The target is a Thalassospira nucleotidyl transferase of the AbiEii/AbiGii toxin family.

Target sequence: MVTSLEDLVVGLNRFADHFAEYLDRFVIIGGTACRIILDENAVTARTTKDLDIVLCLDTTNRVDENFATALLEFIEAGEYEARTRATGKQEYYRFESPKVEGYPVMLEFFSRRPNSLPLTDEKIKCRLVVESDLMSLSAILLDDDYYAALITNKTLMRGLPILNEDLLIPFKARAHIDLERKRANGDPAVKSKDINKHRADIIRLLALIPANRRVELAEPIVRDIGMFINKLCAEEFPTQDVVRGLTLDVVVEALETIYQVGRNDYPFIADDNIVVP

Starting minibinder: GFAAFRRFILEQARAGKLNFEDSLRALRAVPGFEGAEPFFKKKFRELMKTEITYRTVAQLLNEVKEEANK

Computed backbone of the complex, before any changes:
């Protein structure tokens, strides 16, 4: 019993129709990708209203100009408000509060080339925001290893390019680790709800993976997953509240097996003065 | 014990070697699970007709443990 795209995210059918000629220019990630994957497998998922999108840059890390134009037309038609980074590098955009009904409530776009979207104040309101509100996805996608893995792990699902669970789990693990470091260093913007959400999503996605699956990823990504596993063991997270029968030990052993890393290979380090480039 | 049985089943599943004969032999080595044997045979055969995921293996193990505790 597969839920319609519109029932998953309001406006998702409209989005899919508008970008039907550009399926090789972007990939859907985050909560929407997770929801689609879980729904395809008849698993109850957390509700999400956000549509997280990564602009797939072609050979020169440039956003295709026709796709960028189509994107701006979609944003204008929905009468969205735009937000971007306060530091003047506009690699990440958030479009929210559409005034036209039937549009997705929030769209988040990333381009590795700064200022790839020619937003002007004549047609689209654009507001700079504090960088901490928009940081984690852009930090992950600026990493060459994560970006390369994203390009090779997108799959067509329901007519949309979706980041599959093999890499969606590592993305969420890295996001969790980044949030835990920020919380350990006293960042007041970090919410416990967001930290718990990533862990819960990882366990839900993990449950769908064939038991004999192995995923080959670059060592820096494996290191990030290793730190996540190390942290997870230390916290005694209630994994069975998320998926009955997946005890903490089973979850840890599954992640070690899938991503070929030991729980003590990469201890979690919260120190903000030790930054891996 | 049951913990050892669970570990064996998961290891076999992860290796792509899960099979009826070895799994039944492993269950028979667990004290107190004799009454769950008919239930296990039925559920294991159902599992082998589906995709073997961490979810479906966990469900089997949960149900076998619950059956043995009746």
């Amino acid at each position: 019993m597969v839920t319609s795209l519109e029932d998953l995210v309001v406006g998702l059918n409209r989005f899919a129709d508008h970008f039907a000629e550009y399926l090789d220019r972007f990939v859907i990630i985050g909560g929407t990708a997770c929801r689609i994957i879980l729904d395809e497998n008849a698993v109850t998922a957390r509700t999400t209203k956000d549509l997280d999108i990564v602009l797939c840059l072609d050979t020169t890390n440039r956003v295709d100009e026709n796709f960028a134009t189509a994107l701006l037309e979609f944003i204008e038609a929905g009468e969205y408000e735009a937000r971007t980074r306060a530091t003047g590098k506009q690699e990440y955009y958030r479009f929210e509060s559409p005034k036209v009904e039937g549009y997705p409530v929030m769209l988040e776009f990333f381009s590795r080339r700064p200022n790839s979207l020619p937003l002007t104040d004549e047609k689209i309101k654009c507001r700079l925001v504090v960088e901490s509100d928009l940081m984690s996805l852009s930090a992950i996608l600026l990493d060459d290893d994560y970006y390369a893995a994203l390009i090779t792990n997108k799959t067509l699902m329901r007519g949309l390019p979706i980041l599959n669970e093999d890499l969606l789990i590592p993305f969420k693990a890295r996001a969790h680790i980044d949030l835990e470091r920020k919380r350990a260093n006293g960042d007041p913007a970090v919410k416990s709800k967001d930290i718990n959400k990533h862990r819960a999503d990882i366990i839900r996605l993990l449950a769908l993976i064939p038991a004999n699956r192995r995923v080959e990823l670059a060592e820096p990504i494996v290191r990030d997953i290793g730190m996540f596993i190390n942290k997870l063991c230390a916290e005694e997270f209630p994994t069975q509240d998320v998926v009955r029968g997946l005890t903490l030990d089973v979850v840890v052993e599954a992640l070690e097996t899938i991503y070929q890393v030991g729980r003590n290979d990469y201890p979690f380090i919260a120190d903000d003065n030790i930054v891996v480039p | 014990g049951f913990a050892a049985f669970r570990r064996f089943i998961l290891e076999q599943a992860r290796a792509g070697k899960l099979n009826f004969e070895d799994s039944l032999r492993a269950l028979r080595a667990v004290p107190g699970f004799e009454g769950a044997e008919p239930f296990f045979k039925k559920k294991f055969r159902e599992l082998m007709k589906t995709e073997i995921t961490y979810r479906t293996v966990a469900q089997l193990l949960n149900e076998v443990k619950e059956e043995a505790n009746k």

Every structure and effect described here is a computed prediction, unconfirmed by experiment.

## A13M

Binder A13, in helix 1, only grazes target A211 and N212. What should A13M do to binding?

Prediction: It is expected to diminish binding sharply.

The mutant has no reliable bound pose. Methionine probably needs more room than this spot offers. The starting design remains the baseline.

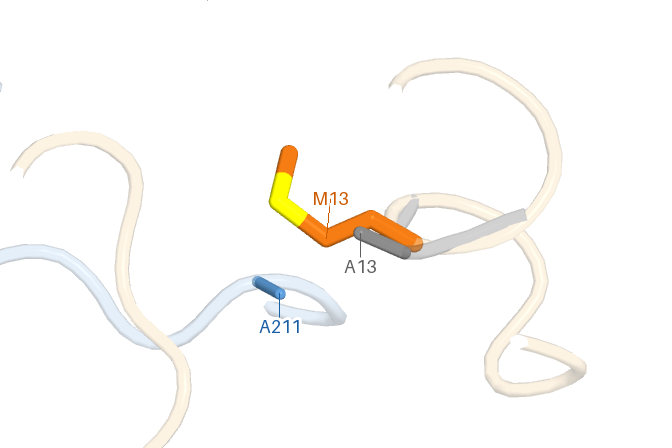
A13M beside target A211, with the old side chain gray, the new one orange and the target blue. Dashes in these pictures mark polar contacts in a single prediction; the description keeps to bonds found in a majority of the models.

## E51I

Binder E51 sits in a loop and rests against target P210. Would E51I make a stronger or weaker binder?

Prediction: Much weaker.

No convincing complex forms. Isoleucine branches close to the backbone, which may distort the loop.

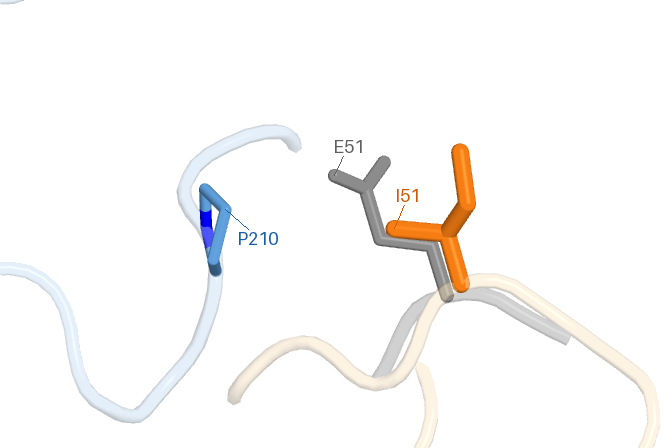
E51I overlaid on the baseline pose, near target P210.

## K65E

Binder K65, in helix 4, makes no lasting contact with the target. How does K65E compare with the baseline?

Prediction: Binding likely improves.

E65 has no steady partner in this mutant either, so contacts do not explain the gain. A negative charge may suit the region around target R244. K65E joins the baseline.

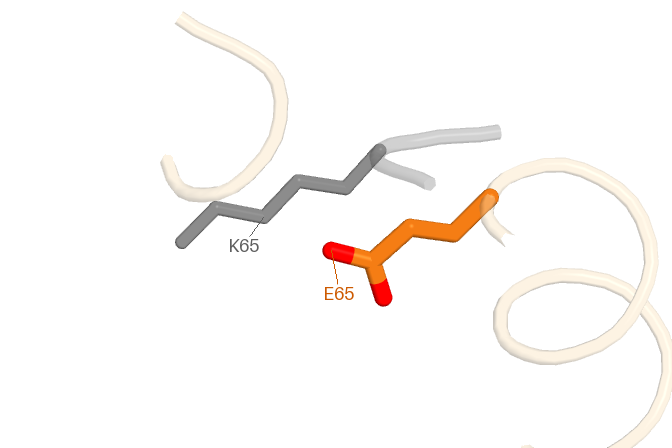
K65E, with no target residue close enough to show.

## I52M

Binder I52, in the loop, forms a backbone-to-backbone hydrogen bond with target A211. Does I52M raise binding?

Prediction: It doesn't; binding is about flat.

M52 makes the same bond, which needs no side-chain atoms and so probably tolerates the swap. The baseline keeps I52.

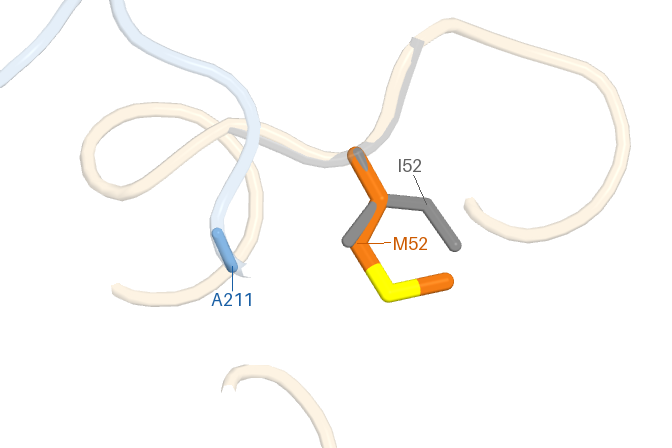
I52M next to target A211.

## E66Y

Binder E66, in helix 4, lies against target R244 and forms a salt bridge with it. Does E66Y make the binder less sticky?

Prediction: No, about equally sticky.

Y66 has no persistent target contact, which suggests that glutamate's bridge adds little net benefit. The substitution is not kept.

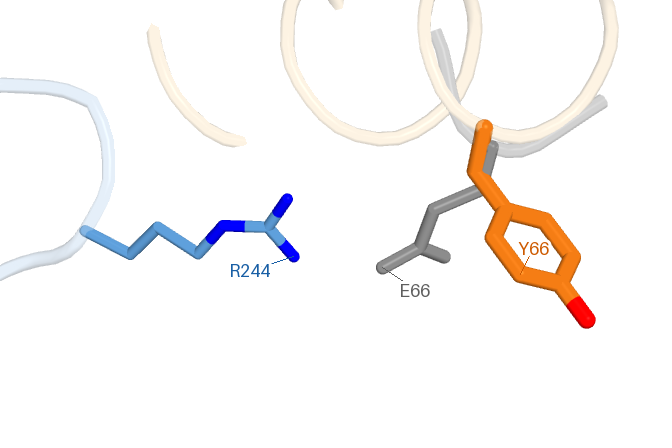
E66Y with target R244.

## T53I

Binder T53, in the loop, hydrogen-bonds to the backbone of target A207 and nestles against L208, I209 and P210. What effect should T53I have?

Prediction: Binding is expected to fall steeply.

The mutant cannot be placed with confidence. Isoleucine keeps threonine's branching but replaces its hydroxyl with a larger, nonpolar group, so both polarity and size may matter.

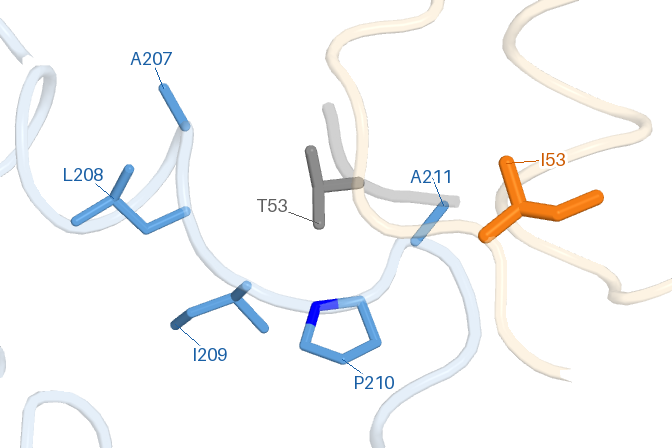
T53I overlaid on the baseline pose, along target A207 to A211.

## T53F

T53F puts an aromatic ring where the binder's threonine meets target A207 to P210. Is the result a stronger or weaker binder?

Prediction: Far weaker.

Again, no dependable pose emerges. A ring is probably too bulky this close to the target's backbone.

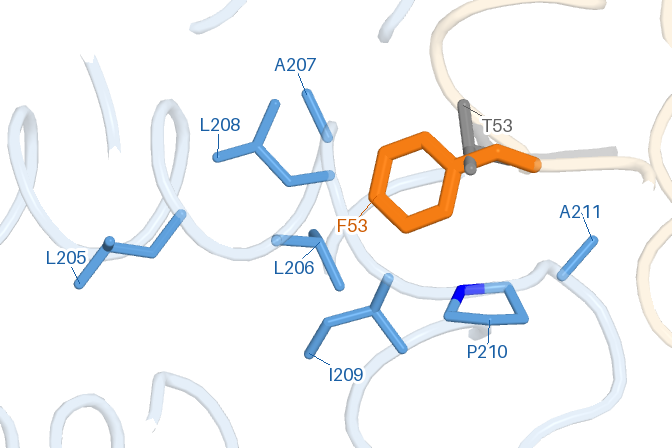
T53F overlaid on the baseline pose, along target L205 to A211.

## N62Q

Binder N62, in helix 4, touches target R244 and hydrogen-bonds to its backbone. How does N62Q fare against the baseline?

Prediction: Binding is likely impaired.

Q62 merely brushes target R244 and G245, and binder Y54 loses contact with target L206. The extra methylene seems to carry the amide out of bonding position. N62 stays.

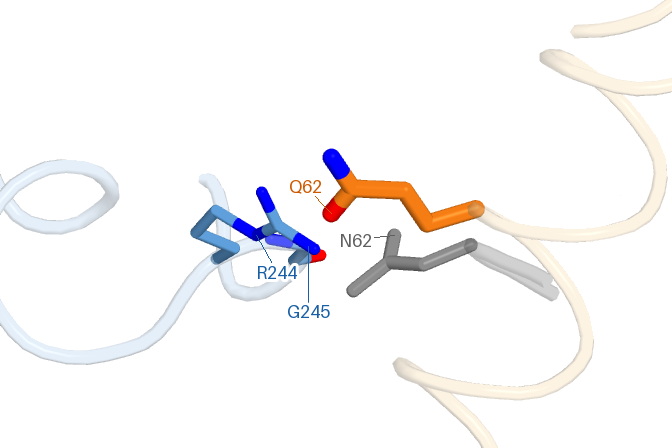
N62Q beside target R244 and G245.

## T53W

T53W brings the largest side chain to the binder position that lies along target A207 to P210. Does it raise binding?

Prediction: It doesn't; it lowers it greatly.

The mutant finds no credible pose. Like isoleucine and phenylalanine, tryptophan adds bulk and removes the hydroxyl, so these mutants cannot separate the two possible causes. T53 stays.

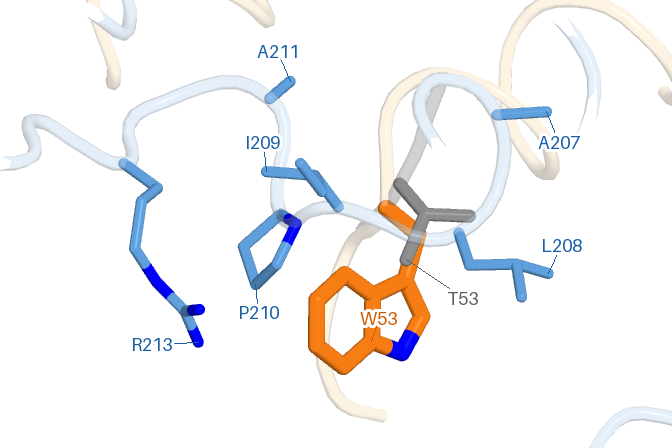
T53W overlaid on the baseline pose, with target A207 to A211 and R213.

## E66D

E66D shortens the binder glutamate that leans on target R244 and pairs with its charge. Does the binder become less sticky?

Prediction: No, it becomes stickier.

D66 keeps the salt bridge without the packing. Since tyrosine drops the bridge at no clear cost, its mere presence cannot explain the gain. Perhaps the shorter, less flexible aspartate forms it more favorably. E66D joins K65E in the baseline.

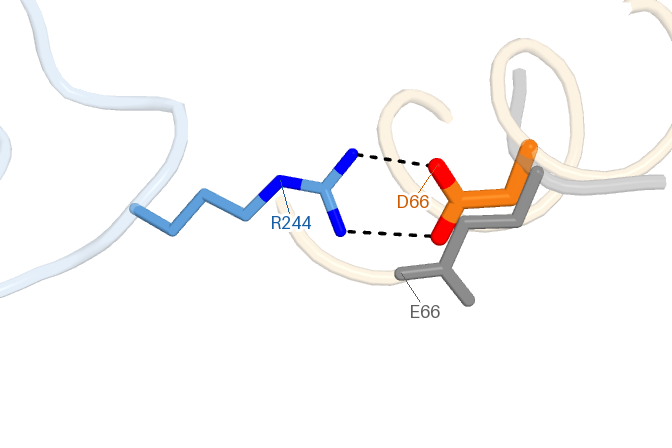
E66D with target R244.

## R55P

Binder R55, early in helix 4, hydrogen-bonds to the backbone of target N41. It also rests on target A207, sharing a backbone-to-backbone hydrogen bond. What should R55P do?

Prediction: It is expected to weaken binding severely.

No trustworthy complex results. Proline has neither a backbone NH to donate nor a long polar side chain, so it probably forfeits both bonds.

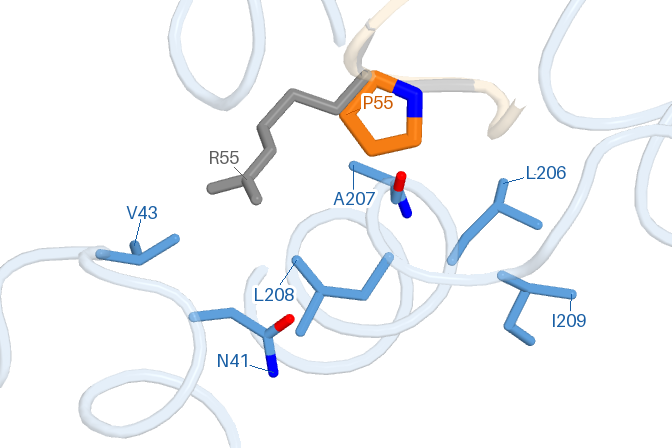
R55P overlaid on the baseline pose, near target N41, V43 and L206 to I209.

## R55Q

R55Q replaces the binder arginine spanning target N41 and A207 with a shorter, neutral residue. Is binding stronger or weaker?

Prediction: Weaker.

Q55 keeps both A207 contacts but loses the bond to N41, a likely cause. Binder E11 also comes close to the like-charged target E253. Added contacts, from binder T53 to target A207 and binder Y54 to target L246, apparently do not compensate.

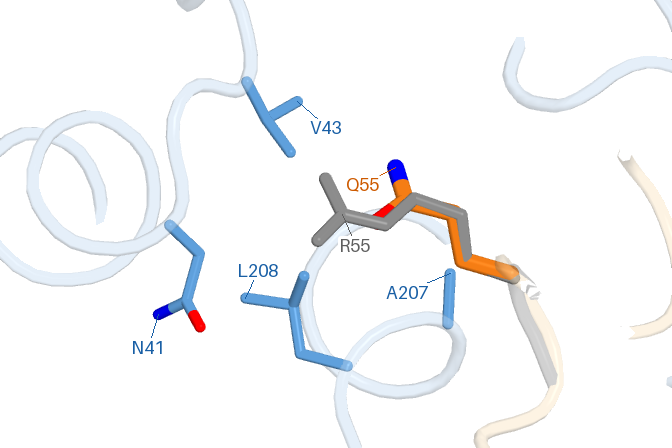
R55Q among target N41, V43, A207 and L208.

## Y54N

Binder Y54, in helix 4, sits among target L206, A207, A211, A254 and I258, and hydrogen-bonds to the backbones of I209 and A211. How does Y54N compare with the baseline?

Prediction: Binding is likely much impaired.

N54 touches only target A254. Binder R55 gains contact with target V43 but loses N41, while binder L10 and T53 let go of target V250 and P210, respectively. A small amide probably cannot fill this hydrophobic patch, unsettling the wider interface. Y54 stays.

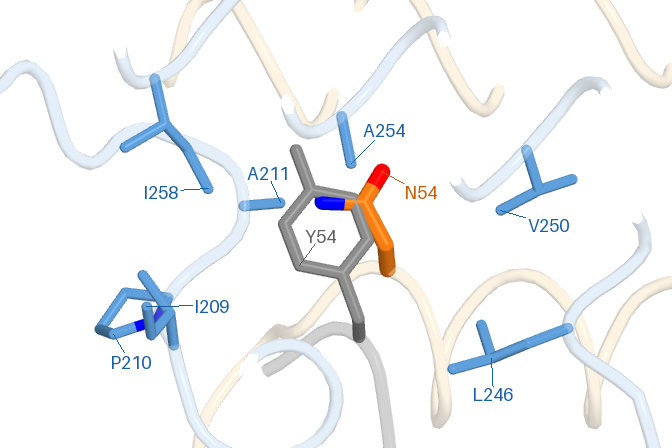
Y54N with target I209 to A211, L246, V250, A254 and I258.

## R55V

R55V puts a short, branched side chain where the binder's arginine meets target N41 and A207. Does it raise binding?

Prediction: No, it lowers it drastically.

V55 holds A207 and loses N41, just as glutamine does, so these contacts do not explain the larger drop. Valine's poor fit in helices may contribute. R55 stays.

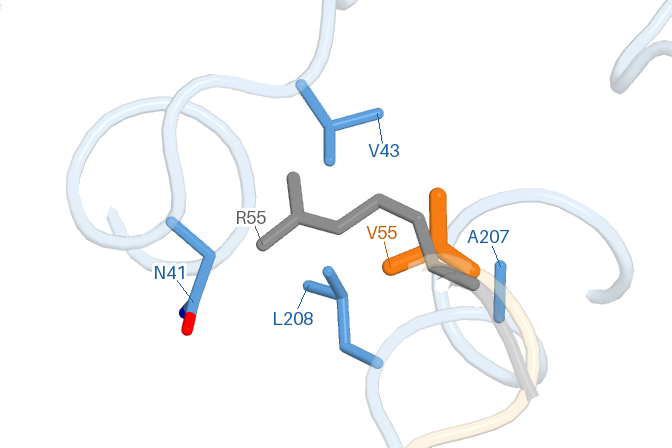
R55V among target N41, V43, A207 and L208.

## L10F

Binder L10, in helix 1, presses against target V250. Does L10F make the binder less sticky?

Prediction: No, stickier.

F10 keeps V250 and also reaches target L246, probably covering this hydrophobic surface more fully. Binder R6 now touches target T247, and binder R14 gains packing against target E253 and a hydrogen bond to T257. Binder E51 loses contact with target P210. L10F is kept.

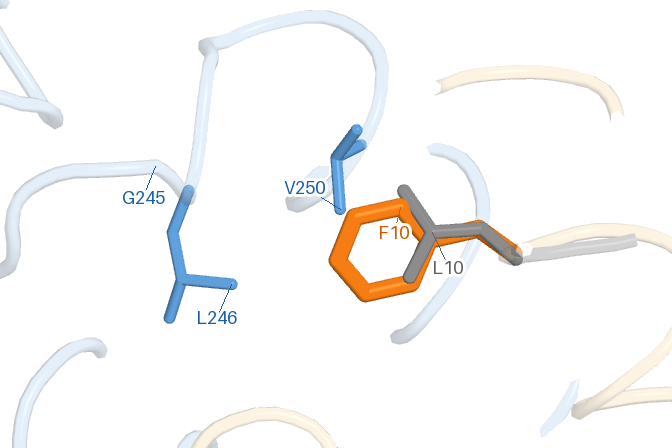
L10F beside target G245, L246 and V250.

## What this target wants

The best design combines L10F, K65E and E66D, and is predicted to bind far better than the start.

Final sequence: GFAAFRRFIFEQARAGKLNFEDSLRALRAVPGFEGAEPFFKKKFRELMKTEITYRTVAQLLNEVEDEANK

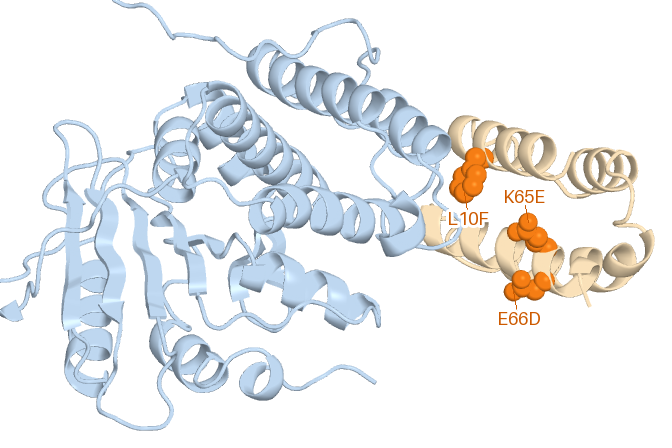
The final complex, with the target pale blue, the binder pale orange and the L10F, K65E and E66D side chains as orange spheres.

The predictions favor an interface centered on binder residues 52 to 55, hydrogen-bonded along the backbone of target A207 to A211. Position 52 accepts isoleucine or methionine. Its neighbors are choosier: a small, polar threonine at 53, a tyrosine filling the hydrophobic patch at 54, and an arginine reaching target N41 at 55.

In helix 1, the favored binder has an aromatic F10 over target L246 and V250, while its R7 and R14 pair with target E253. In helix 4, binder N62 bonds to the backbone of target R244, and acids at 65 and 66 both form salt bridges with that arginine in the final model.

The predictions argue against added bulk at binder positions 13 and 53, isoleucine at 51, a longer amide at 62, and smaller replacements for Y54 or R55.